# Shaping a minibinder against polyneuridine-aldehyde esterase

An arginine stands at the end of a short helix on polyneuridine-aldehyde esterase, its long, charged side chain following a run of mostly small residues. That helix and the loops around it are the site for a 66-residue minibinder. Every structure and binding effect described here is computed, and none is measured.

The target sequence: MLDRTLATTPAITLMPSSLSANAGLALLSALSIFAASPATAAPVQGLPTIVLVHGAFADGSSWSGVIGALQHQGYRVTAVQNPLTSLADDVAATRRVLERQRGDVLLVGHSWGGAVVTESGNADNVKGIVYLSALVPDAGESVGTLLARLKAPMEGLQPDAHGLVWLDDAAAYQHVMAADVPLAKVRQLAAVQQPMTAAAFDDTVTQAAWHRKPTWYLITDHDNALRPDVRRAIAKQIGATSTSIASSHLSLVAQPAKVAEFIAHAARSIGTPSQ

The starting binder: SNPNEMFIYFAKRMLKKPGGEENVKLVLRRMDEEDLREILEYLEKYGKDETSKRLIRAVREVLAER

Predicted structure:
């Protein structure tokens, strides 16, 4: 209903000059019309949607720089908000996001998010998987058995009384996760972190999507969270297209433009029919 | 830290879950023979409980497949 009768001035307002309604939605609608030129490129048809899956001690905001770079290139991008309470919970949350996508998806997992995308990547609309310094179990394997098999203990991860692991101290967070990121930014990352439930490291992957989907792996050369040689072994085991970046564990924060280009390269590889 | 003790810790927790014996064997098949023999030697020396005995059997079965 184009009910211009209420566009007549009086209605809502307590009338205080109240432009609330008189200004609110109508002004926003008018401003939207006049400000129709977005700062980023319009989404490009035929490209996959990019779904981003964070790891431990993080949330979806850690992707902010990568999201901006990819959106500028015309990609539709969605970042999950996973609870880090179990593999099953994170897979379920990721699947709910995947089910909203209409068309092909490139699924991206960082760190612990690698285990999540390995399981959730079996969804039919996922056409490729990008791993960023990720933990990538095989079928029947947990992150715990993966790390043990690769002789890569993750020390210093002591759960609290509720079974949750935190990186509370900003300097400790910086050293482990983000040694190449300024402390002021690290304080923000630490403030919004989701803690990691320690028991999730016992949870097993049932079907490993990397057996049937093309994969890319970005190796972080200055990573204090897990040795780069372990990540090289993972990339080799899964047959991923891989390269390295001179970055801490949080490459998506430290070097978002380079990480976005790695993701976009994978996206172009699955979105373009061979000619 | 000791990778053999870490592996045994997680493998025994896996054995306690439904389907755990099948999953443990899948993991063991991905390990090289020298690691399996080191784990077996450790378990035979120190592993006295029933879950350790189940893990010993699984390691021996995987070694026998090779």
């Amino acid at each position: 209903m184009l009910d211009r009768t209420l566009a007549t001035t009086p209605a809502i307002t307590l009338m205080p000059s109240s432009l609330s309604a008189n200004a609110g939605l109508a002004l926003l609608s008018a401003l939207s019309i006049f400000a129709a030129s977005p700062a980023t490129a319009a989404p490009v048809q035929g490209l996959p949607t990019i779904v981003l899956v964070h790891g431990a001690f993080a949330d979806g905001s850690s992707w902010s720089g990568v999201i901006g770079a990819l959106q500028h290139q015309g990609y539709r991008v969605t970042a999950v908000q996973n609870p880090l309470t179990s593999l099953a919970d994170d897979v379920a949350a990721t699947r709910r996001v995947l089910e909203r996508q209409r068309g092909d998806v490139l699924l991206v997992g960082h760190s612990w998010g690698g285990a999540v995308v390995t399981e959730s990547g079996n969804a039919d609309n996922v056409k490729g998987i990008v791993y960023l310094s990720a933990l990538v179990p095989d079928a029947g394997e947990s992150v715990g058995t993966l790390l043990a098999r690769l002789k890569a203990p993750m020390e210093g991860l002591q759960p609290d009384a509720h079974g949750l692991v935190w990186l509370d101290d900003a300097a400790a967070y910086q050293h482990v996760m983000a040694a190449d990121v300024p402390l002021a930014k690290v304080r923000q990352l630490a403030a919004v972190q989701q803690p990691m439930t320690a028991a999730a490291f016992d949870d097993t992957v049932t079907q490993a999507a990397w057996h049937r989907k093309p994969t890319w792996y970005l190796i972080t050369d200055h990573d204090n969270a897990l040795r780069p040689d372990v990540r090289r072994a993972i990339a080799k085991q899964i047959g991923a297209t891989s390269t390295s970046i001179a970055s801490s564990h949080l490459s998506l924060v430290a070097q978002p433009a380079k990480v976005a280009e790695f993701i976009a390269h994978a996206a172009r590889s699955i979105g373009t029919p061979s000619q | 830290s000791n990778p053999n003790e870490m592996f045994i810790y997680f493998a025994k927790r896996m054995l306690k879950k439904p389907g755990g014996e099948e999953n443990v064997k899948l993991v063991l098949r991905r390990m090289d023979e020298e690691d399996l023999r080191e784990i077996l030697e450790y378990l035979e020396k120190y592993g006295k409980d029933e879950t350790s005995k189940r893990l010993i059997r699984a390691v021996r079965e995987v070694l026998a497949e090779r």

The arginine is the target's Arg149. All the target residues we meet lie between Asp138 and Thr204, so lower numbers belong to the binder. Each mutant is compared with the parent sequence, the best design up to that point.

## 1. Does tyrosine in place of Phe7 undermine what the parent sequence does well?

Yes, predicted binding falls sharply. Phe7, in the binder's first helix, rests against the target's Ala148, while the mutant finds no convincing way to dock. The added hydroxyl may be too bulky or too polar for this spot.

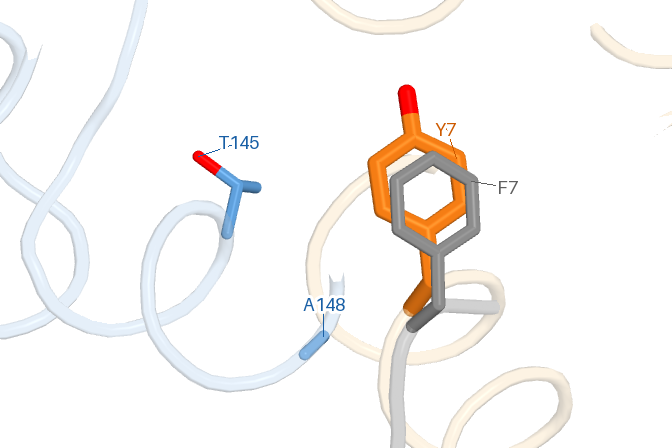
Tyrosine in place of Phe7 near Thr145 and Ala148, with the old side chain gray, the new one orange and target residues blue. Here and below, any dashes link polar atoms that lie close in one sampled model; the text follows the consensus of the predictions, so the two can differ.

## 2. Is binding worse or better with aspartate in place of Asn23?

Much worse, by prediction. Asn23, in the second helix, lies against the target's Gly140. Aspartate has nearly the same shape, yet no reliable complex emerges, perhaps because its negative charge is unwelcome near Asp138 and Glu141.

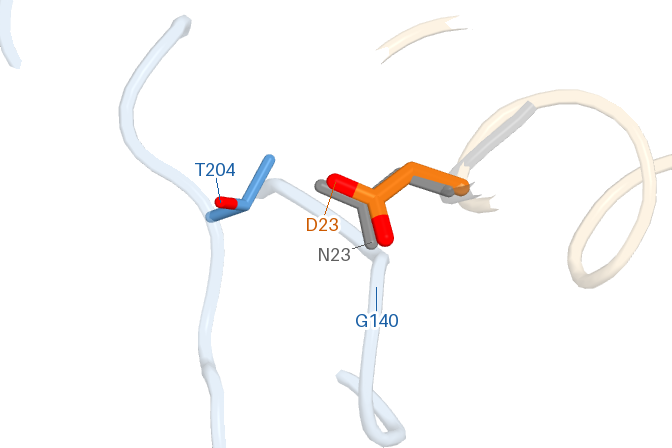
Aspartate in place of Asn23, with the target's Gly140 and Thr204.

## 3. What happens with threonine in place of Arg13 and tyrosine in place of Leu26?

Binding likely drops a long way. Arg13, in the first helix, forms a salt bridge with the target's Asp202, which short, neutral threonine cannot do. Leu26, in the second, only grazes Ala139 and Gly140. The mutant's placement is uncertain, and either substitution could be responsible.

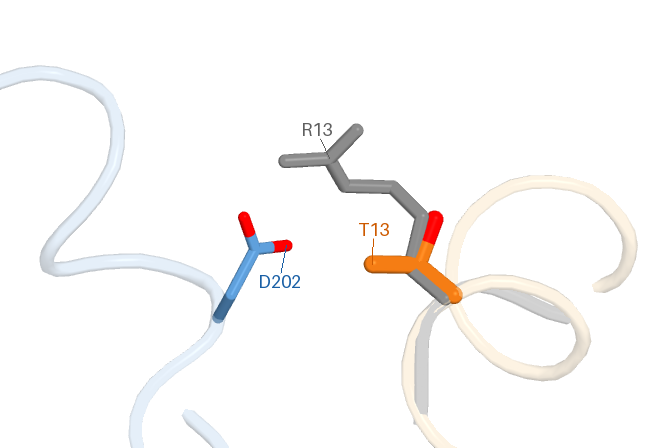
Threonine in place of Arg13 near Asp202, overlaid on the earlier pose.

## 4. Does arginine in place of Ser1 undermine the interface?

Yes, the model expects weaker binding. The backbone of Ser1, at the binder's tip, hydrogen-bonds to the target's Glu155. Arginine might seem a natural partner for glutamate, but it makes no lasting contact, and the binder's Phe10 also loses touch with Phe201.

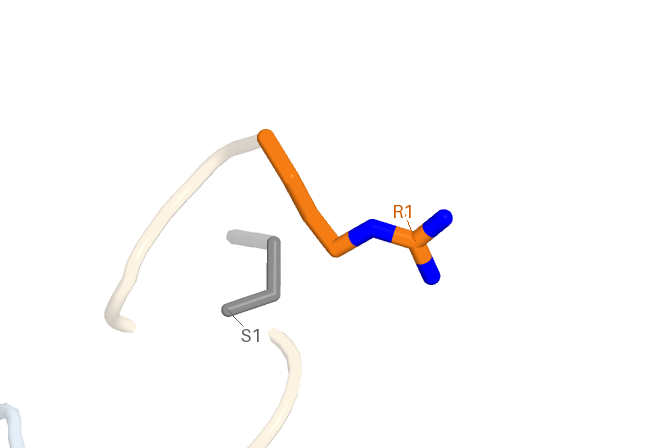
Arginine in place of Ser1, with the old binder overlaid on the new pose and no target residue near enough to draw.

## 5. Is binding worse or better with lysine in place of Arg13?

Far worse in the prediction, with no dependable docking. Lysine keeps the positive charge, so the salt bridge to Asp202 probably also needs arginine's reach and its broad, hydrogen-bonding guanidinium group.

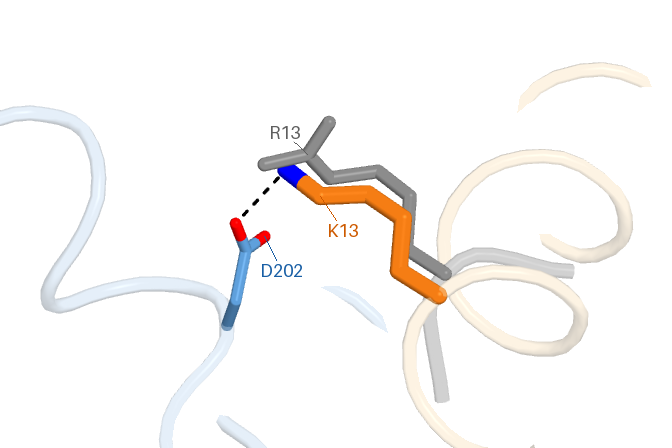
Lysine in place of Arg13, beside the target's Asp202.

## 6. What happens with tyrosine in place of Asp35?

Binding likely goes up. Asp35, in the third helix, has a salt bridge to the target's Lys151. Tyrosine instead lies against Arg149 and Lys151 and hydrogen-bonds to the backbone of Ala148, while the binder's Glu38 takes over the salt bridge.

An aromatic ring suits the long hydrocarbon stems of arginine and lysine, so the likely gain is extra packing with the charge pairing preserved. This mutant becomes the parent sequence.

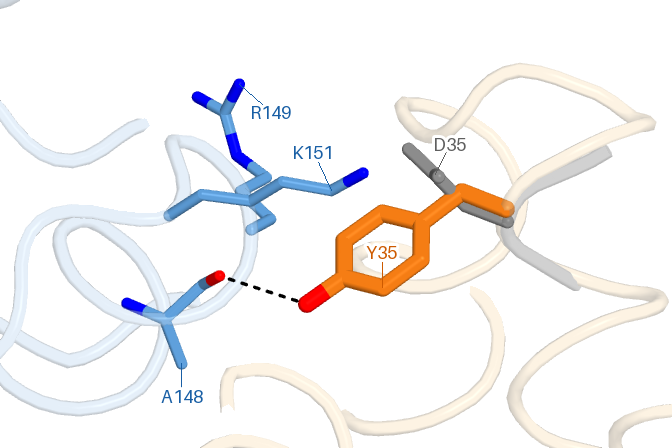
Tyrosine in place of Asp35, with the target's Ala148, Arg149 and Lys151.

## 7. Does methionine in place of Leu26 undermine the parent sequence?

Yes, computed binding weakens. Methionine settles against the target's Ala139, which leucine only brushes, but the binder's Arg30 now sits close to Arg149. Repulsion between those positive charges may outweigh the added packing.

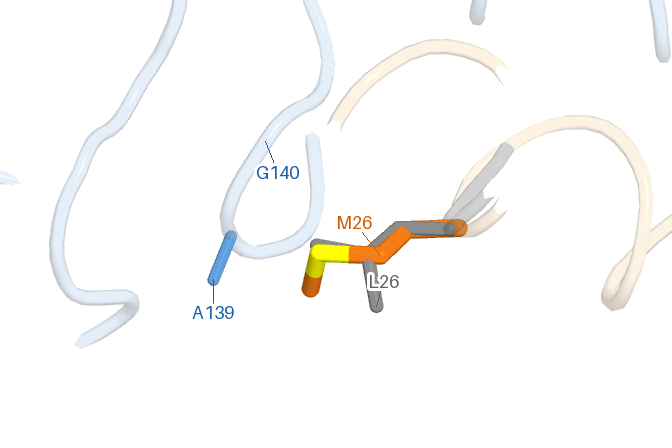
Methionine in place of Leu26, beside the target's Ala139 and Gly140.

## 8. Is binding worse or better with leucine in place of Phe10 and glutamate in place of Arg30?

It is predicted to be far worse, and no credible complex forms. Phe10, in the first helix, covers the target's Gly144 and Thr145. Arg30, in the second, makes a salt bridge to Asp138, hydrogen-bonds to the Ala139 backbone and leans on Arg149. Leucine offers less surface and glutamate would face a like charge in Asp138, but the two effects cannot be separated.

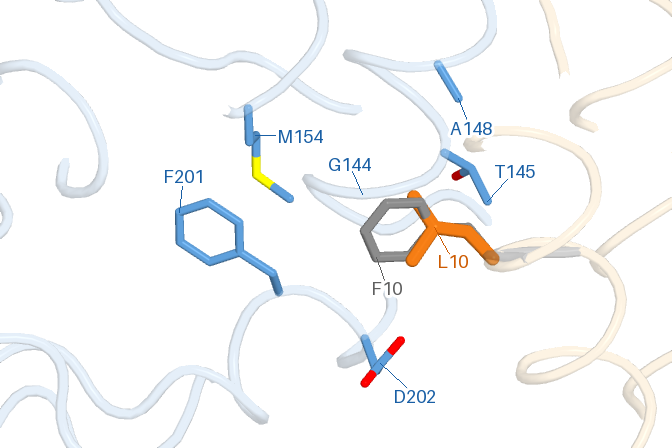
Leucine in place of Phe10, overlaid on the earlier pose, with target residues including Gly144 and Thr145.

## 9. What happens with glutamine in place of Phe10 and leucine in place of Val27?

Binding likely falls steeply, with no well-defined docking. Glutamine swaps the ring over Gly144 and Thr145 for a polar amide. Leucine adds bulk in the second helix, where Val27 meets the target's Glu141 and Thr145. Either could spoil the fit.

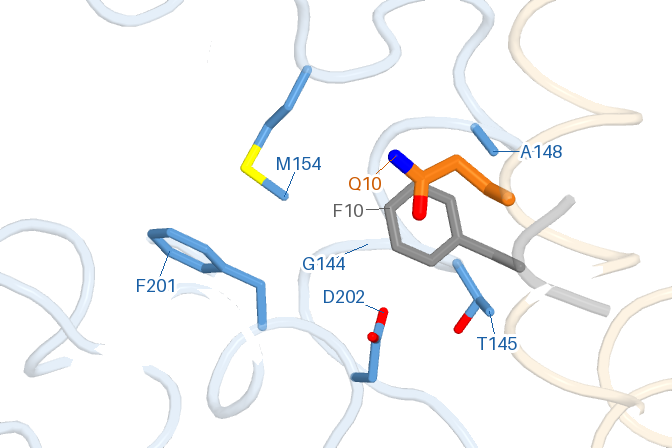
Glutamine in place of Phe10, with target residues including Gly144, Thr145 and Phe201.

## 10. Do lysine in place of Pro3 and methionine in place of Leu26 undermine the interface?

Yes, and by a wide predicted margin. At the start of the first helix, lysine touches the target's Lys151 as proline does, but brings a like charge. Met26 again meets Ala139, and Arg30 again approaches Arg149.

The binder's Asn2 gains a hydrogen bond to Glu155 and Val27 reaches Arg149, but Arg30's bond to Ala139 and Glu38's salt bridge both disappear. Methionine alone costs less, which suggests that lysine adds to the damage.

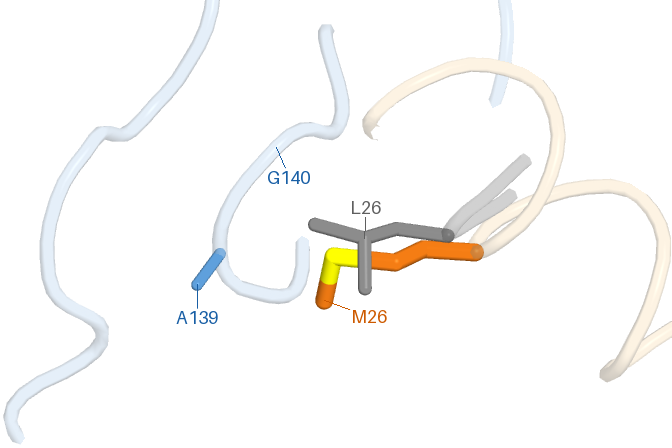
Methionine in place of Leu26 in this double mutant, beside Ala139 and Gly140.

## 11. Is binding worse or better with asparagine in place of Phe10 and lysine in place of Arg13?

Far worse, the model says. The binder docks differently: Asn10 leaves Gly144 and Thr145 to touch Gly140 and hydrogen-bond to the Ala139 backbone, and Lys13 has no stable partner. Lysine at 13 already fares badly alone, so asparagine's share is unclear.

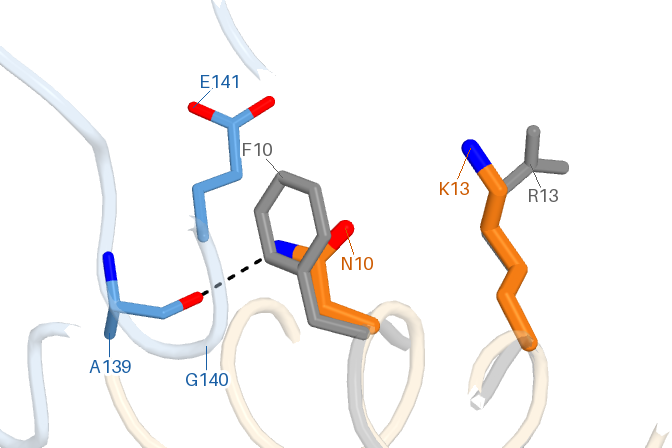
Asparagine in place of Phe10 and lysine in place of Arg13, with Ala139, Gly140 and Glu141, and the old binder overlaid on the new pose.

## 12. What happens with arginine in place of Glu5 and methionine in place of Phe7?

Binding likely improves. Both sit in the first helix, where position 5 has no lasting target contact before or after. Phe7 rests on Ala148, whereas methionine stretches across Thr145, Ala148 and Arg149.

A flexible chain may follow this surface better than the rigid ring of phenylalanine or tyrosine, though neither substitution is tested alone. Both carry forward into the parent sequence.

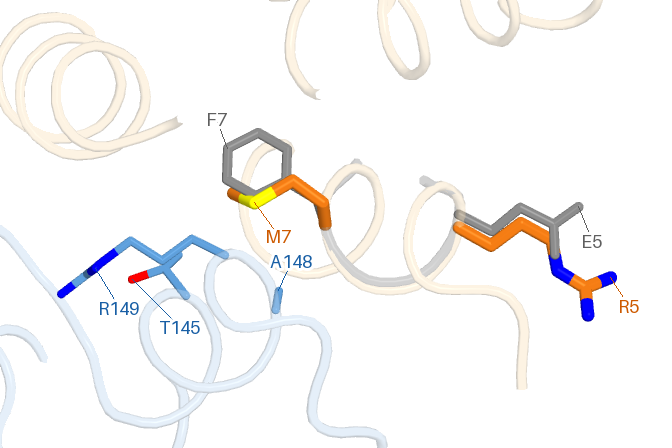
Methionine in place of Phe7 and arginine in place of Glu5, with the target's Thr145, Ala148 and Arg149.

## 13. Do glutamine in place of Met6 and isoleucine in place of Met14 undermine the parent sequence?

Yes, predicted binding declines. In the first helix, Met6 nestles among the target's Leu147, Ala148, Ala152, Pro153 and Met154, but glutamine keeps only Pro153. Ile14 retains Thr145 and trades Glu141 for Thr204. Pro3 also parts from Lys151, and Phe10 from Asp202. A polar amide seems ill suited to Met6's greasy patch, although isoleucine may contribute.

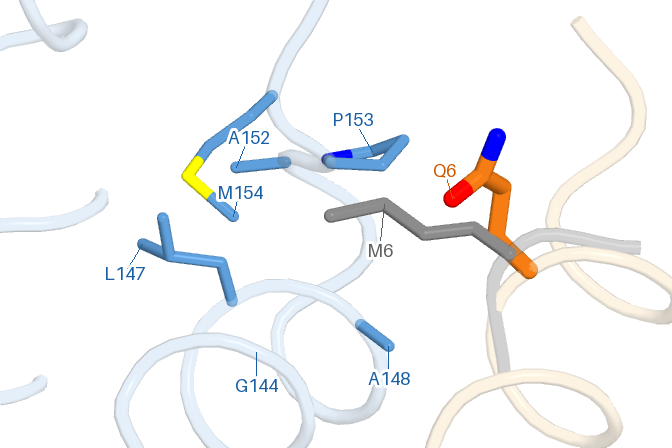
Glutamine in place of Met6, with target residues including Leu147, Ala148, Pro153 and Met154.

## 14. Is binding worse or better with alanine in place of Ser1 and phenylalanine in place of Leu26?

Much worse as modelled, with no trustworthy placement. Ser1 binds Glu155 through its backbone, which alanine shares, so suspicion leans toward a ring crowding Ala139 and Gly140. That remains uncertain, since changing position 1 alone can also hurt.

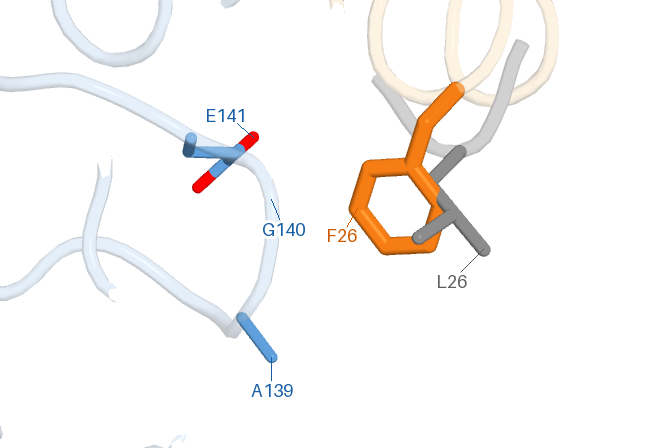
Phenylalanine in place of Leu26, with the target's Ala139, Gly140 and Glu141.

## 15. What happens with isoleucine in place of Met6?

Binding likely goes down. Like glutamine, isoleucine retains only Pro153 from methionine's patch. Met7 also loses Thr145, and Phe10 loses Met154 and Asp202. Being hydrophobic is apparently not enough here: the side chain seems to need length and flexibility too.

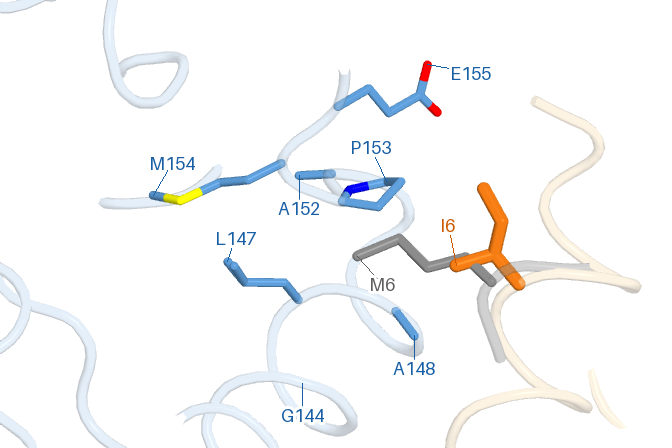
Isoleucine in place of Met6, with target residues including Leu147, Pro153 and Met154.

## 16. Does glycine in place of Ala64 undermine the parent sequence?

No, it keeps pace in the prediction. Neither residue engages the target from this position in the fourth helix. Phe10's contact with Met154 lapses at no evident cost, and the parent sequence keeps alanine.

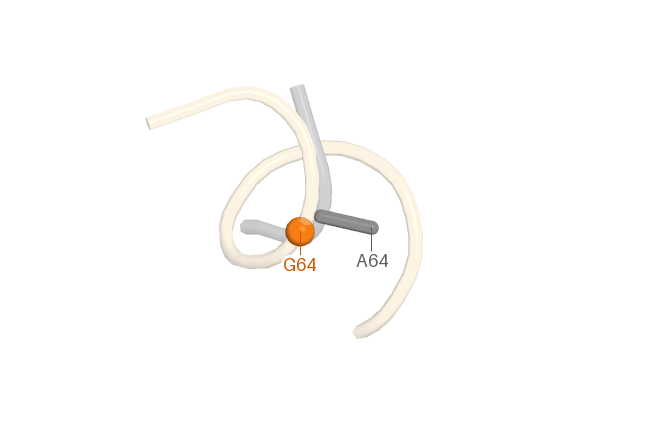
Glycine in place of Ala64, with no target residue near enough to draw.

## 17. Is binding worse or better with leucine in place of Asn2?

Worse, by prediction. Asn2, in the opening loop, has no regular target partner. Leucine reaches Pro153, while Met14 slips off Glu141. These small shifts do not clearly explain the decline.

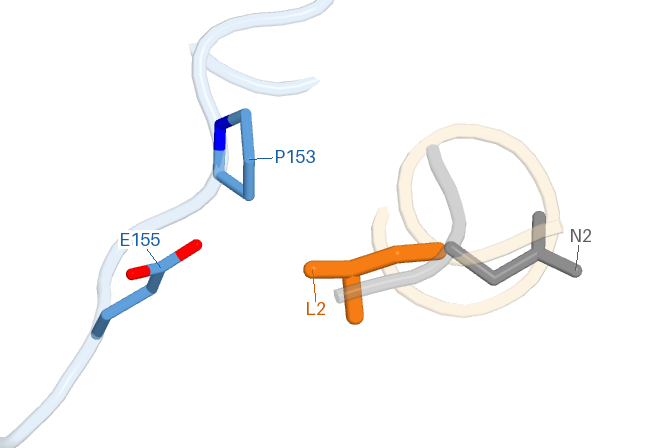
Leucine in place of Asn2, with the target's Pro153 and Glu155.

## What this target wants

The best design is mutant 12, carrying Arg5, Met7 and Tyr35. It is predicted to bind far better than the starting binder, with a confidently modelled interface.

Its sequence: SNPNRMMIYFAKRMLKKPGGEENVKLVLRRMDEEYLREILEYLEKYGKDETSKRLIRAVREVLAER

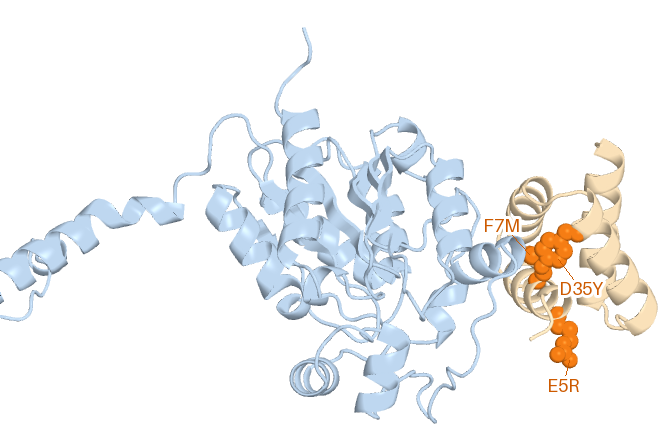
The final complex, with the target pale blue, the binder pale orange and the side chains that differ from the start as orange spheres.

The predictions favor a hydrophobic face laid along the target's short helix: flexible methionine at 6 and probably 7, with Phe10 over Gly144 and Thr145, supported by Met14 and Val27. The case for Phe10 is indirect, since it only ever changes alongside another residue. Tyrosine at 35 adds packing against Arg149 and Lys151 and a hydrogen bond to the Ala148 backbone.

Around that face, the favored design pairs opposite charges: Arg13 with the target's Asp202, Lys17 with Asp203, Arg30 with Asp138 and Glu38 with Lys151. It also keeps serine at 1 and neutral asparagine at 23.

The predictions argue against lysine at 13, an acid at 23, tyrosine at 7, branched or polar residues at 6, and probably anything longer or bulkier than leucine at 26. A new contact, as at positions 2 and 26, can still leave a design worse off, so check what the rest of the interface gives up.